Scientist: Our target is a RelE/ParE family toxin from an alphaproteobacterial type II toxin-antitoxin system.

Its sequence: MGWVVEFLNVEVRHELEAQPKDILANFLRISRLIEAHGLQKVHEPYVKHLEGRLWEMRMKGRDGIARAVYVTAAERRVVIVRVFTKKTQKTPRSEIELALKRAKEVL

The starting nanobody: EVQLVESGGGLVQPGRSLTLSCAASGSVSNIKFKGWYRQAPGKQRELVAAIDSTSIYYADSVKGRFTISRDNAKNSIYLQMNSLRPEDTALYYCARARANSVFDYYWGQGTQVTVSS

The predicted pose of the binder on its target:
């Protein structure tokens, strides 16, 4: 049984679609690796633990770095809960708090 | 395979309303994302409104003026466009995607909306 990558809702899907095309291409590449080989085979620098249930995918592009924050859920699902552009190396507390709030919707 | 057909476009004066419809046919199991996009001449396609089982999204430029709705029995979505402005002029597309797919969007051919005096 394989892993799947999905979005929490239409707002999160739009957050990704609003990213530059090279960022989107990197998101798709990481997602395909997860789906083809399983989440357990995908490590740093592609994914990194943040806090509690939260993990992030790193999507490097020409003009910066974006993050897709996700949680794992039943039936081998990776659920994206937030996509944003990182202006610093640390994930801002406000982004962590938003992602934690959204993650409460994921069973 | 899914086929999407948009209708309801046309030429209208500023301040008027239009309702767009998008009917789907074919096999549509596990479709979660349904949305309306638009593309004006010389601009990139942009998401206007979208709906899934738990949420609705509107672009800031259309909030309060446009309403997305659905009728599952007719396998259709609608876009009610009120208080239309010249900048709403565009080719409007409906789109659908499955919950676990960021790669496989289904697109209609589009319906033209022109807002002009």
């Amino acid at each position: 049984m394989g892993w799947v990558v999905e979005f929490l809702n239409v707002e999160v899907r739009h957050e990704l679609e609003a990213q530059p095309k090279d960022i989107l291409a990197n998101f798709l590449r990481i997602s395909r690796l997860i789906e083809a080989h399983g989440l357990q085979k995908v490590h740093e620098p592609y994914v990194k633990h943040l806090e509690g249930r939260l993990w992030e995918m790193r999507m490097k592009g020409r003009d910066g770095i974006a993050r897709a924050v996700y949680v794992t859920a039943a039936e081998r699902r990776v659920v994206i809960v937030r996509v944003f552009t990182k202006k610093t190396q640390k994930t801002p507390r406000s982004e962590i708090e938003l992602a934690l709030k959204r993650a409460k919707e994921v069973l | 395979e899914v086929q999407l057909v948009e209708s309801g476009g046309g030429l209208v004066q500023p301040g008027r309303s239009l309702t767009l419809s998008c009917a789907a046919s074919g096999s549509v199991s596990n479709i979660k994302f349904k949305g309306w996009y638009r593309q004006a001449p010389g601009k990139q396609r942009e998401l206007v409104a979208a709906i899934d089982s738990t949420s609705i999204y509107y672009a800031d430029s259309v909030k309060g003026r446009f309403t997305i709705s659905r009728d599952n029995a007719k396998n259709s979505i609608y876009l009610q466009m009120n208080s239309l402005r010249p900048e709403d002029t565009a080719l409007y597309y409906c789109a659908r995607a499955r919950a676990n797919s960021v790669f496989d969007y289904y697109w209609g051919q589009g319906t033209q909306v022109t807002v002009s005096s």

Where is the site?

Colleague: It spans the toxin's strand around F7, the following loop, and helices bearing V10, R13, E17 and L28. All structures and binding effects here are computed, not measured.

Scientist: Nanobody D52, in CDR2, rests against toxin V10 and hydrogen-bonds to its backbone. How does D52T change binding?

Colleague: It erodes predicted binding. No reliable pose emerges; perhaps threonine cannot reproduce that hydrogen bond.

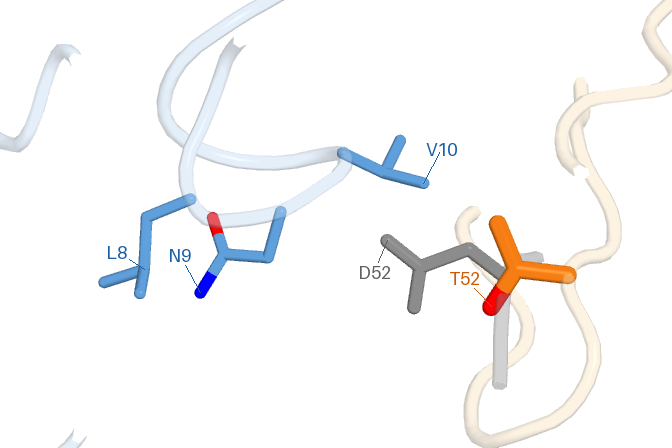
D52T near toxin L8, N9 and V10, with the old side chain gray, the new orange and toxin residues blue. Only one of the repeated predictions is pictured each time, with dashes for its possible hydrogen bonds; the text follows the consensus of the predictions, so the two can differ.

Scientist: Nanobody S55 touches toxin N9 and bonds to V10's backbone, while R98's backbone bonds to toxin R13. Which way does S55G+R98Y push binding?

Colleague: Nowhere much, as modelled, so the starting design stays. Y98 keeps the backbone bond. Several CDR2 contacts fade, possibly offset by nanobody T54 meeting toxin N9.

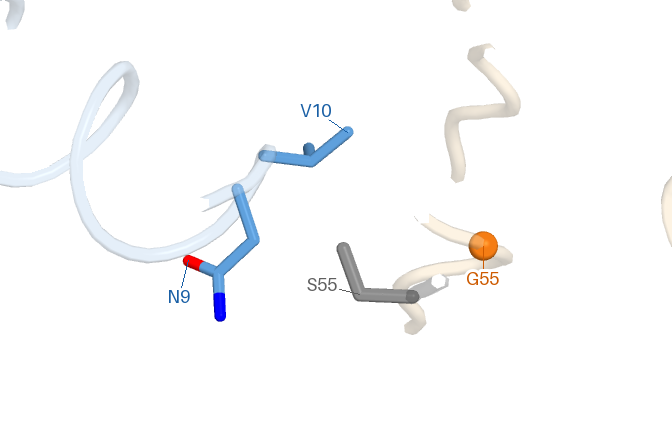
S55G beside toxin N9 and V10.

Scientist: Nanobody A50 and S55 both contact toxin V10. Does A50R+S55L impair binding?

Colleague: Yes, severely, in the prediction. The pose is uncertain, but the larger side chains may crowd V10.

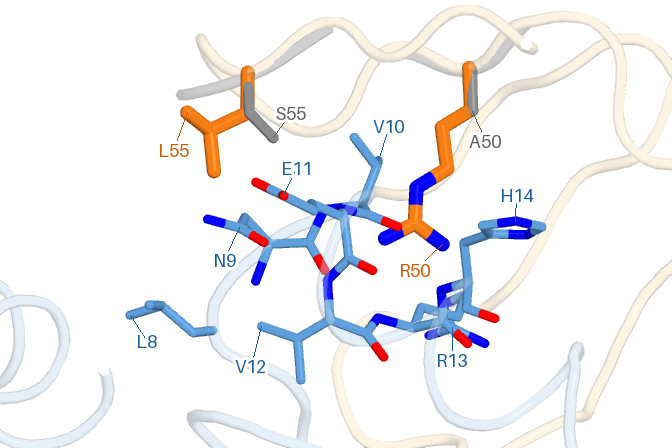
A50R+S55L laid onto the earlier pose, along toxin L8 through H14.

Scientist: Nanobody V28 has no steady partner, while S55 meets toxin N9 and V10. Is V28T+S55G an improvement or a regression?

Colleague: A predicted regression, without a dependable pose. S55G is tolerated alongside R98Y, so I can't blame glycine alone.

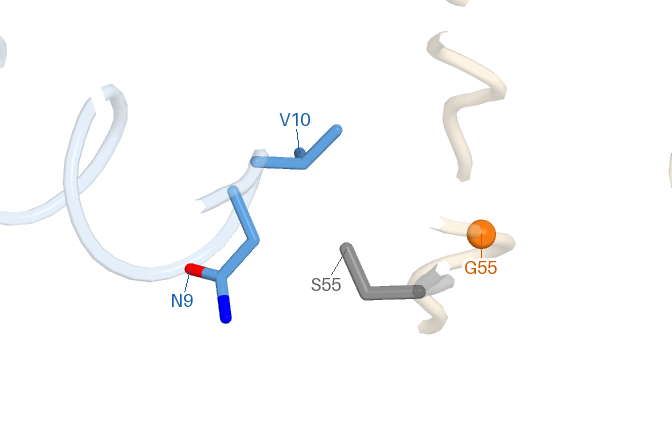
S55G near toxin N9 and V10.

Scientist: Nanobody D52 holds toxin V10, and F103 in CDR3 leans on toxin L28. What does D52F+F103L do?

Colleague: It sharply erodes predicted binding, leaving no convincing pose. A bulky ring replacing the hydrogen-bonding aspartate is a plausible cause, though neither substitution is isolated here.

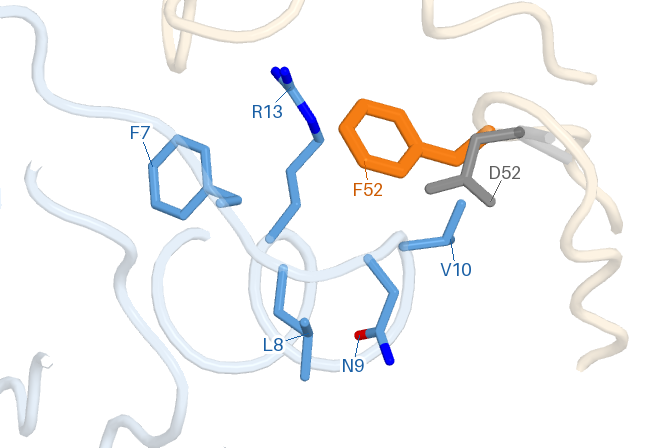
D52F near toxin F7, V10 and R13.

Scientist: Nanobody V102 nestles against toxin F7, F27 and L28. Where does V102I push binding?

Colleague: Predicted binding stays about level, so valine remains. Isoleucine still touches F7 and F27, suggesting this hydrophobic patch tolerates an extra carbon.

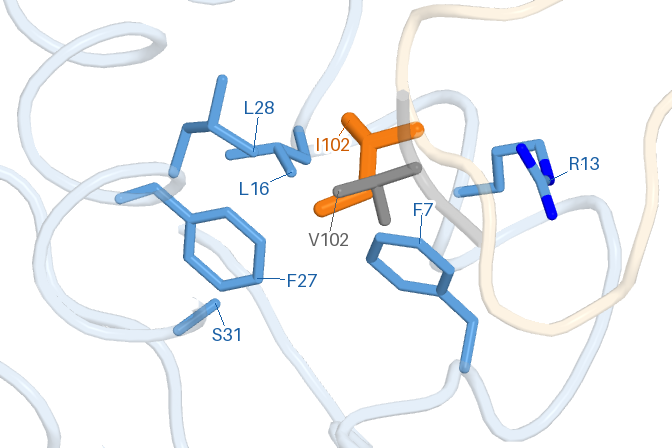
V102I among toxin F7, F27 and L28.

Scientist: Nanobody I51 grazes toxin V10, and Y105 hydrogen-bonds to toxin R13 and E17. Is binding impaired by I51M+Y105F?

Colleague: Yes, it's predicted to weaken. The pose is unresolved, but losing tyrosine's hydroxyl could cost hydrogen bonding.

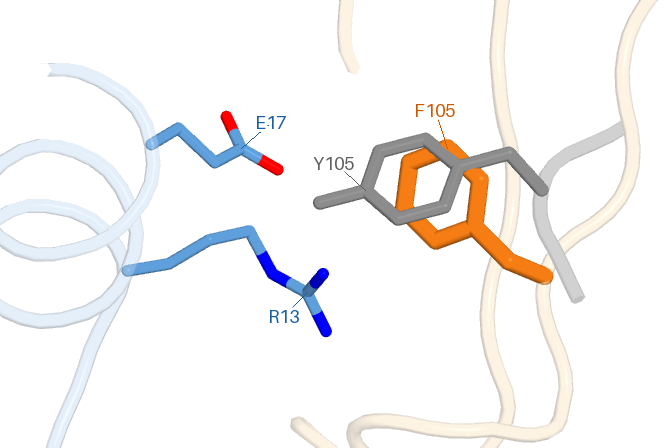
Y105F beside toxin R13 and E17.

Scientist: Next is I51V+D104N. Nanobody I51 only brushes toxin V10, and D104 lacks a steady contact. Improvement or regression?

Colleague: A predicted improvement, making this the current lead. Neither position gains contacts, so the effect may be indirect. Nanobody N100 pairs backbones with toxin F7, and framework Y37 and Q44 settle against toxin E17 and K21, while nanobody R98 loses its bond.

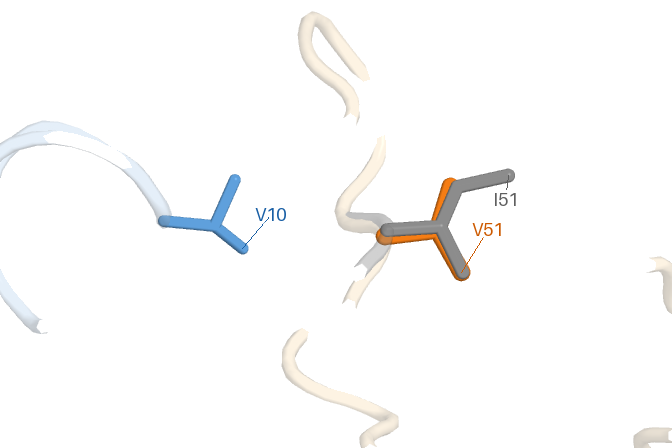
I51V near toxin V10.

Scientist: Nanobody F103 now covers toxin L28, S31, R32 and E35, and V51 skims toxin V10. How does V51I+F103P change binding?

Colleague: It greatly erodes predicted binding. Proline reaches only L28, the pose shifts, and nanobody N100 loses its backbone bonds. Proline's rigidity may distort CDR3.

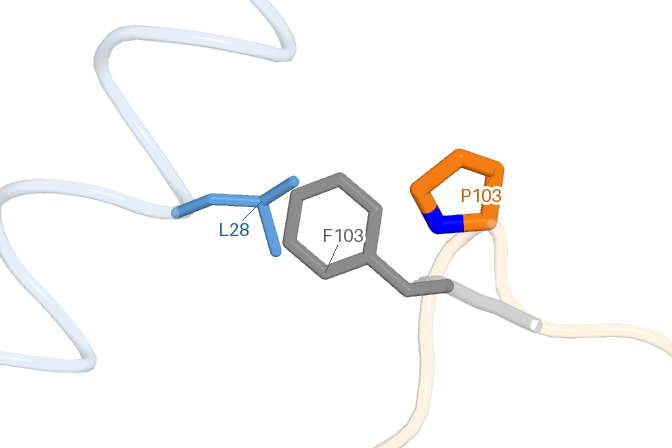
F103P near toxin L28, with the old binder laid onto the new pose.

Scientist: Nanobody S53 has no steady partner, and A99 just reaches toxin E6. In which direction does S53D+A99G push binding?

Colleague: Upward, by prediction, and both carry forward. Neither new residue makes steady contact, and some contacts with toxin R13 disappear, so the interface doesn't explain the gain.

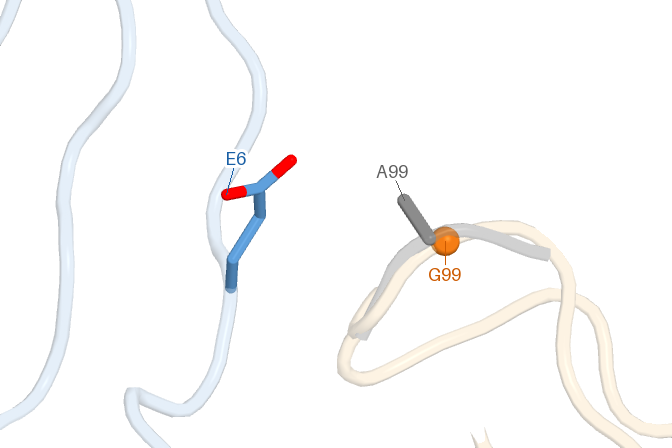
A99G near toxin E6.

Scientist: Nanobody F103 lies along toxin L28, S31, R32 and E35. Does F103L alone impair binding?

Colleague: Not at all; predicted binding is enhanced, and this becomes the current lead. Leucine keeps those partners, perhaps fitting the helix better, and nanobody N100 regains its bond to toxin R13. That casts suspicion on D52F in the earlier round, although the background differs.

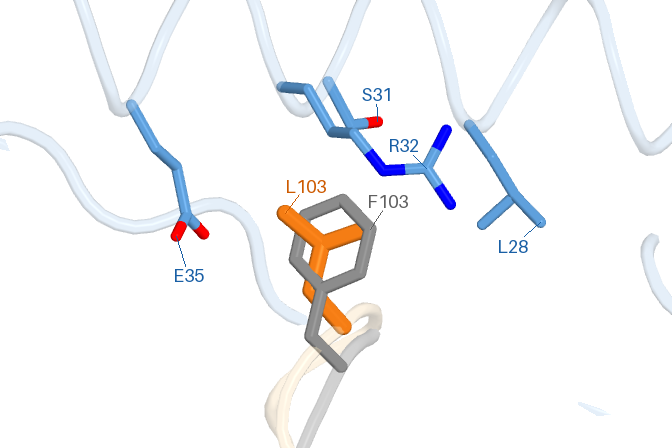
F103L against toxin L28, S31, R32 and E35.

Scientist: Nanobody V102 now pairs backbones with toxin V5 and touches V5, E6, F7 and F27. Is V102Y an improvement or a regression?

Colleague: A large predicted regression. Tyrosine reaches toxin S31 and bonds to E35, but nanobody L103 loses S31, R32 and E35. The ring seems to displace its neighbor.

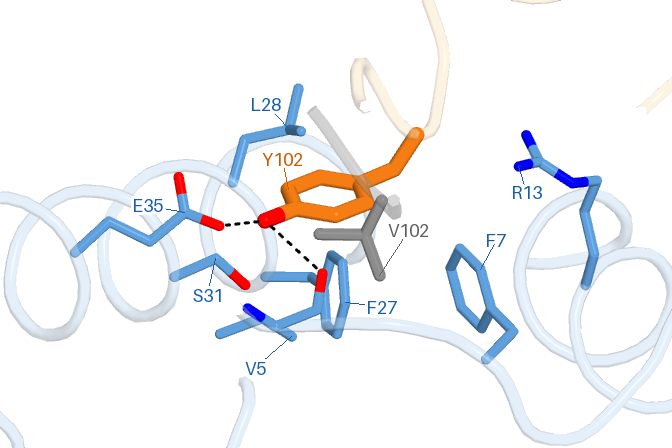
V102Y among toxin V5, F7, F27, S31 and E35.

Scientist: Nanobody V51 grazes toxin V10, and Y105 bonds to toxin R13 and E17. What does V51I+Y105E do?

Colleague: It badly erodes predicted binding. I51 still grazes V10, but E105 holds neither partner, possibly because E17 repels its negative charge.

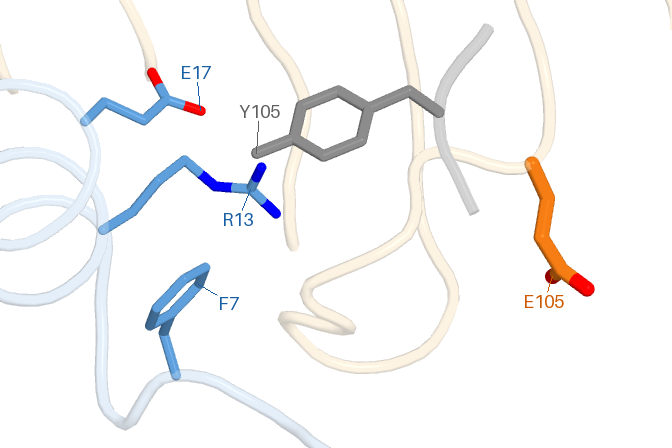
Y105E near toxin F7, R13 and E17.

Scientist: Nanobody F33, in CDR1, rests on toxin V10 and R13, with V51 brushing V10. Which way does F33Y+V51I push binding?

Colleague: Steeply downward, as modelled. Both positions keep their contacts, but nanobody S55 loses its bond to V10. Either the added hydroxyl or the larger isoleucine might nudge CDR2.

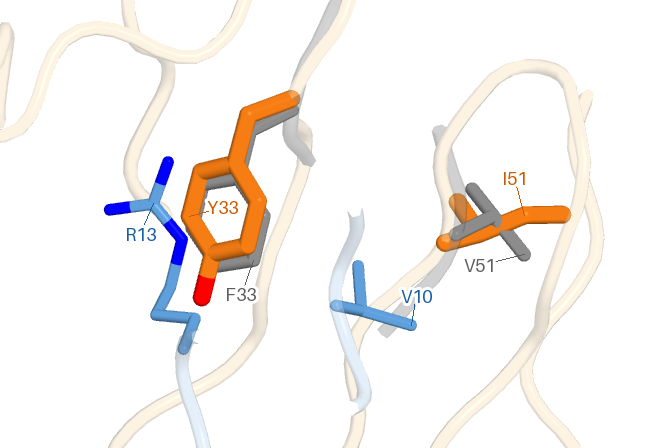
F33Y+V51I beside toxin V10 and R13.

Scientist: Nanobody F33 meets toxin V10 and R13, and Y105 meets toxin R13 and E17. Is binding impaired by F33E+Y105T?

Colleague: Yes, heavily, in the prediction. E33 keeps its partners and forms a salt bridge with R13, but T105 loses tyrosine's hydrogen bonds. The new charge pair apparently cannot make up for two aromatic residues.

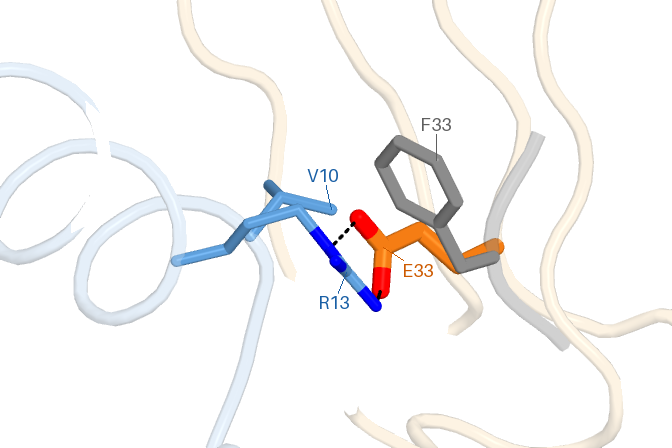
F33E beside toxin V10 and R13.

Scientist: Nanobody V102 contacts the toxin's V5 strand and F27, while L103 lines its L28 helix. Is V102W+L103W an improvement or a regression?

Colleague: A major predicted regression. The tryptophans find hydrophobic partners, including F27, but the backbone pairing with V5 disappears. They are probably too bulky to preserve the loop's fit.

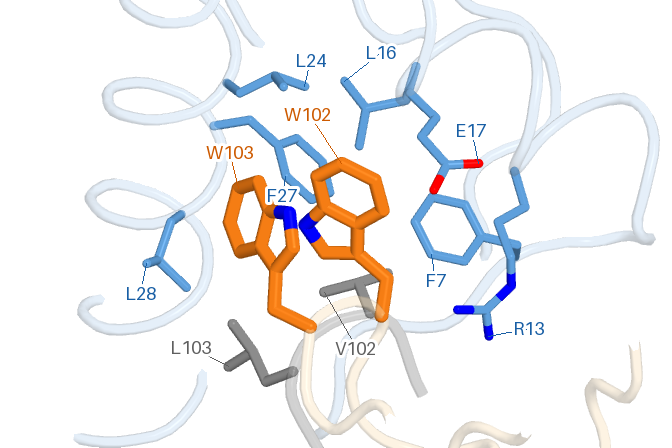
V102W+L103W among toxin F7, L16, L24, F27 and L28.

Scientist: Nanobody A50 touches toxin V10, and L103 touches toxin L28, S31, R32 and E35. How does A50G+L103D change binding?

Colleague: It boosts predicted binding and becomes the current lead. G50 scarcely reaches V10, while D103 keeps L28 and forms a salt bridge with R32. That charge pairing may help, though glycine's share can't be separated.

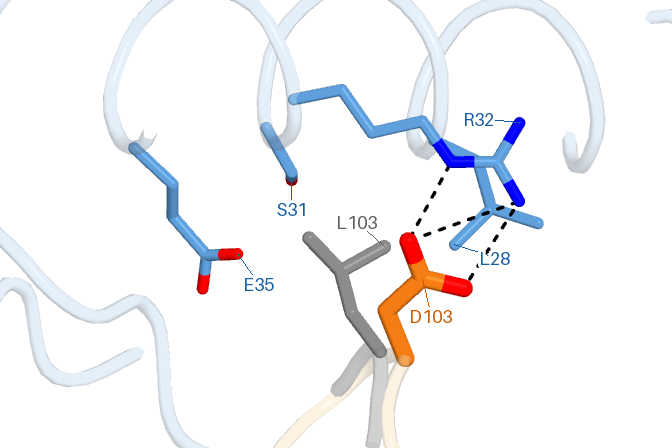
L103D against toxin L28, S31, R32 and E35.

Scientist: Nanobody N100's backbone bonds to toxin F7 and R13, and V51 skims toxin V10. Where does V51I+N100H push binding?

Colleague: Downward, by prediction. H100 keeps the F7 bond and touches toxin E6 but loses R13. I51 still skims V10, yet may share the blame, since every round restoring it fares worse.

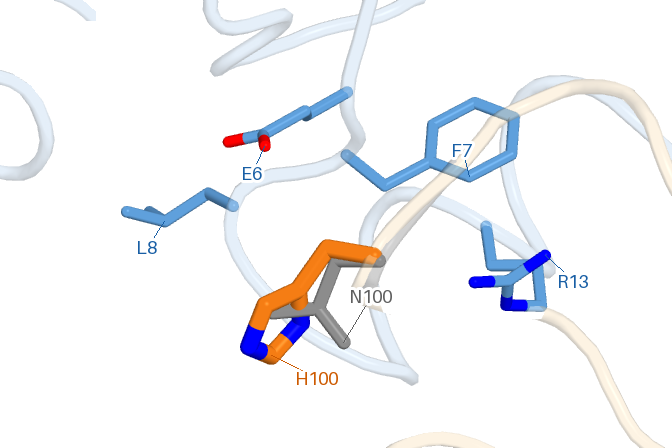
N100H near toxin E6, F7, L8 and R13.

Scientist: Which design is best overall?

Colleague: The one carrying A50G+I51V+S53D+A99G+F103D+D104N. It is predicted to bind far better than the start, with a confidently modelled interface.

Its sequence: EVQLVESGGGLVQPGRSLTLSCAASGSVSNIKFKGWYRQAPGKQRELVAGVDDTSIYYADSVKGRFTISRDNAKNSIYLQMNSLRPEDTALYYCARARGNSVDNYYWGQGTQVTVSS

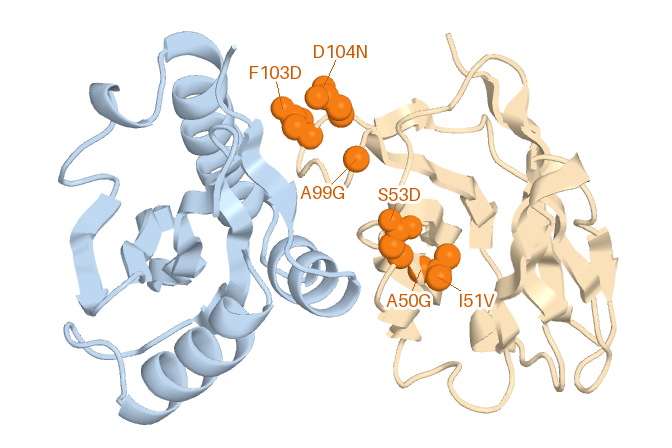
The final complex, with the toxin pale blue, the nanobody pale orange and side chains that differ from the start as orange spheres.

Scientist: So what does this target want from a binder?

Colleague: The predictions favor a CDR3 whose N100 and V102 pair backbones with toxin F7 and V5. Position 102 suits a compact hydrophobic side chain, valine or isoleucine. At 103, leucine beats phenylalanine, and aspartate facing toxin R32 does better still when paired with G50.

They also favor nanobody Y105 bonding to toxin R13 and E17, and nanobody F33, D52, S55 and Y57 surrounding toxin V10, with support from framework Y37 and Q44. Nanobody V51, D53, G99 and N104 accompany gains with little direct contact, though none is tested alone.

The predictions argue against threonine at 52 and large rings at 102. Less certainly, because the evidence comes from paired substitutions, they discourage bulk at 50, 52 and 55, proline at 103, restoring I51, and replacing F33 or Y105.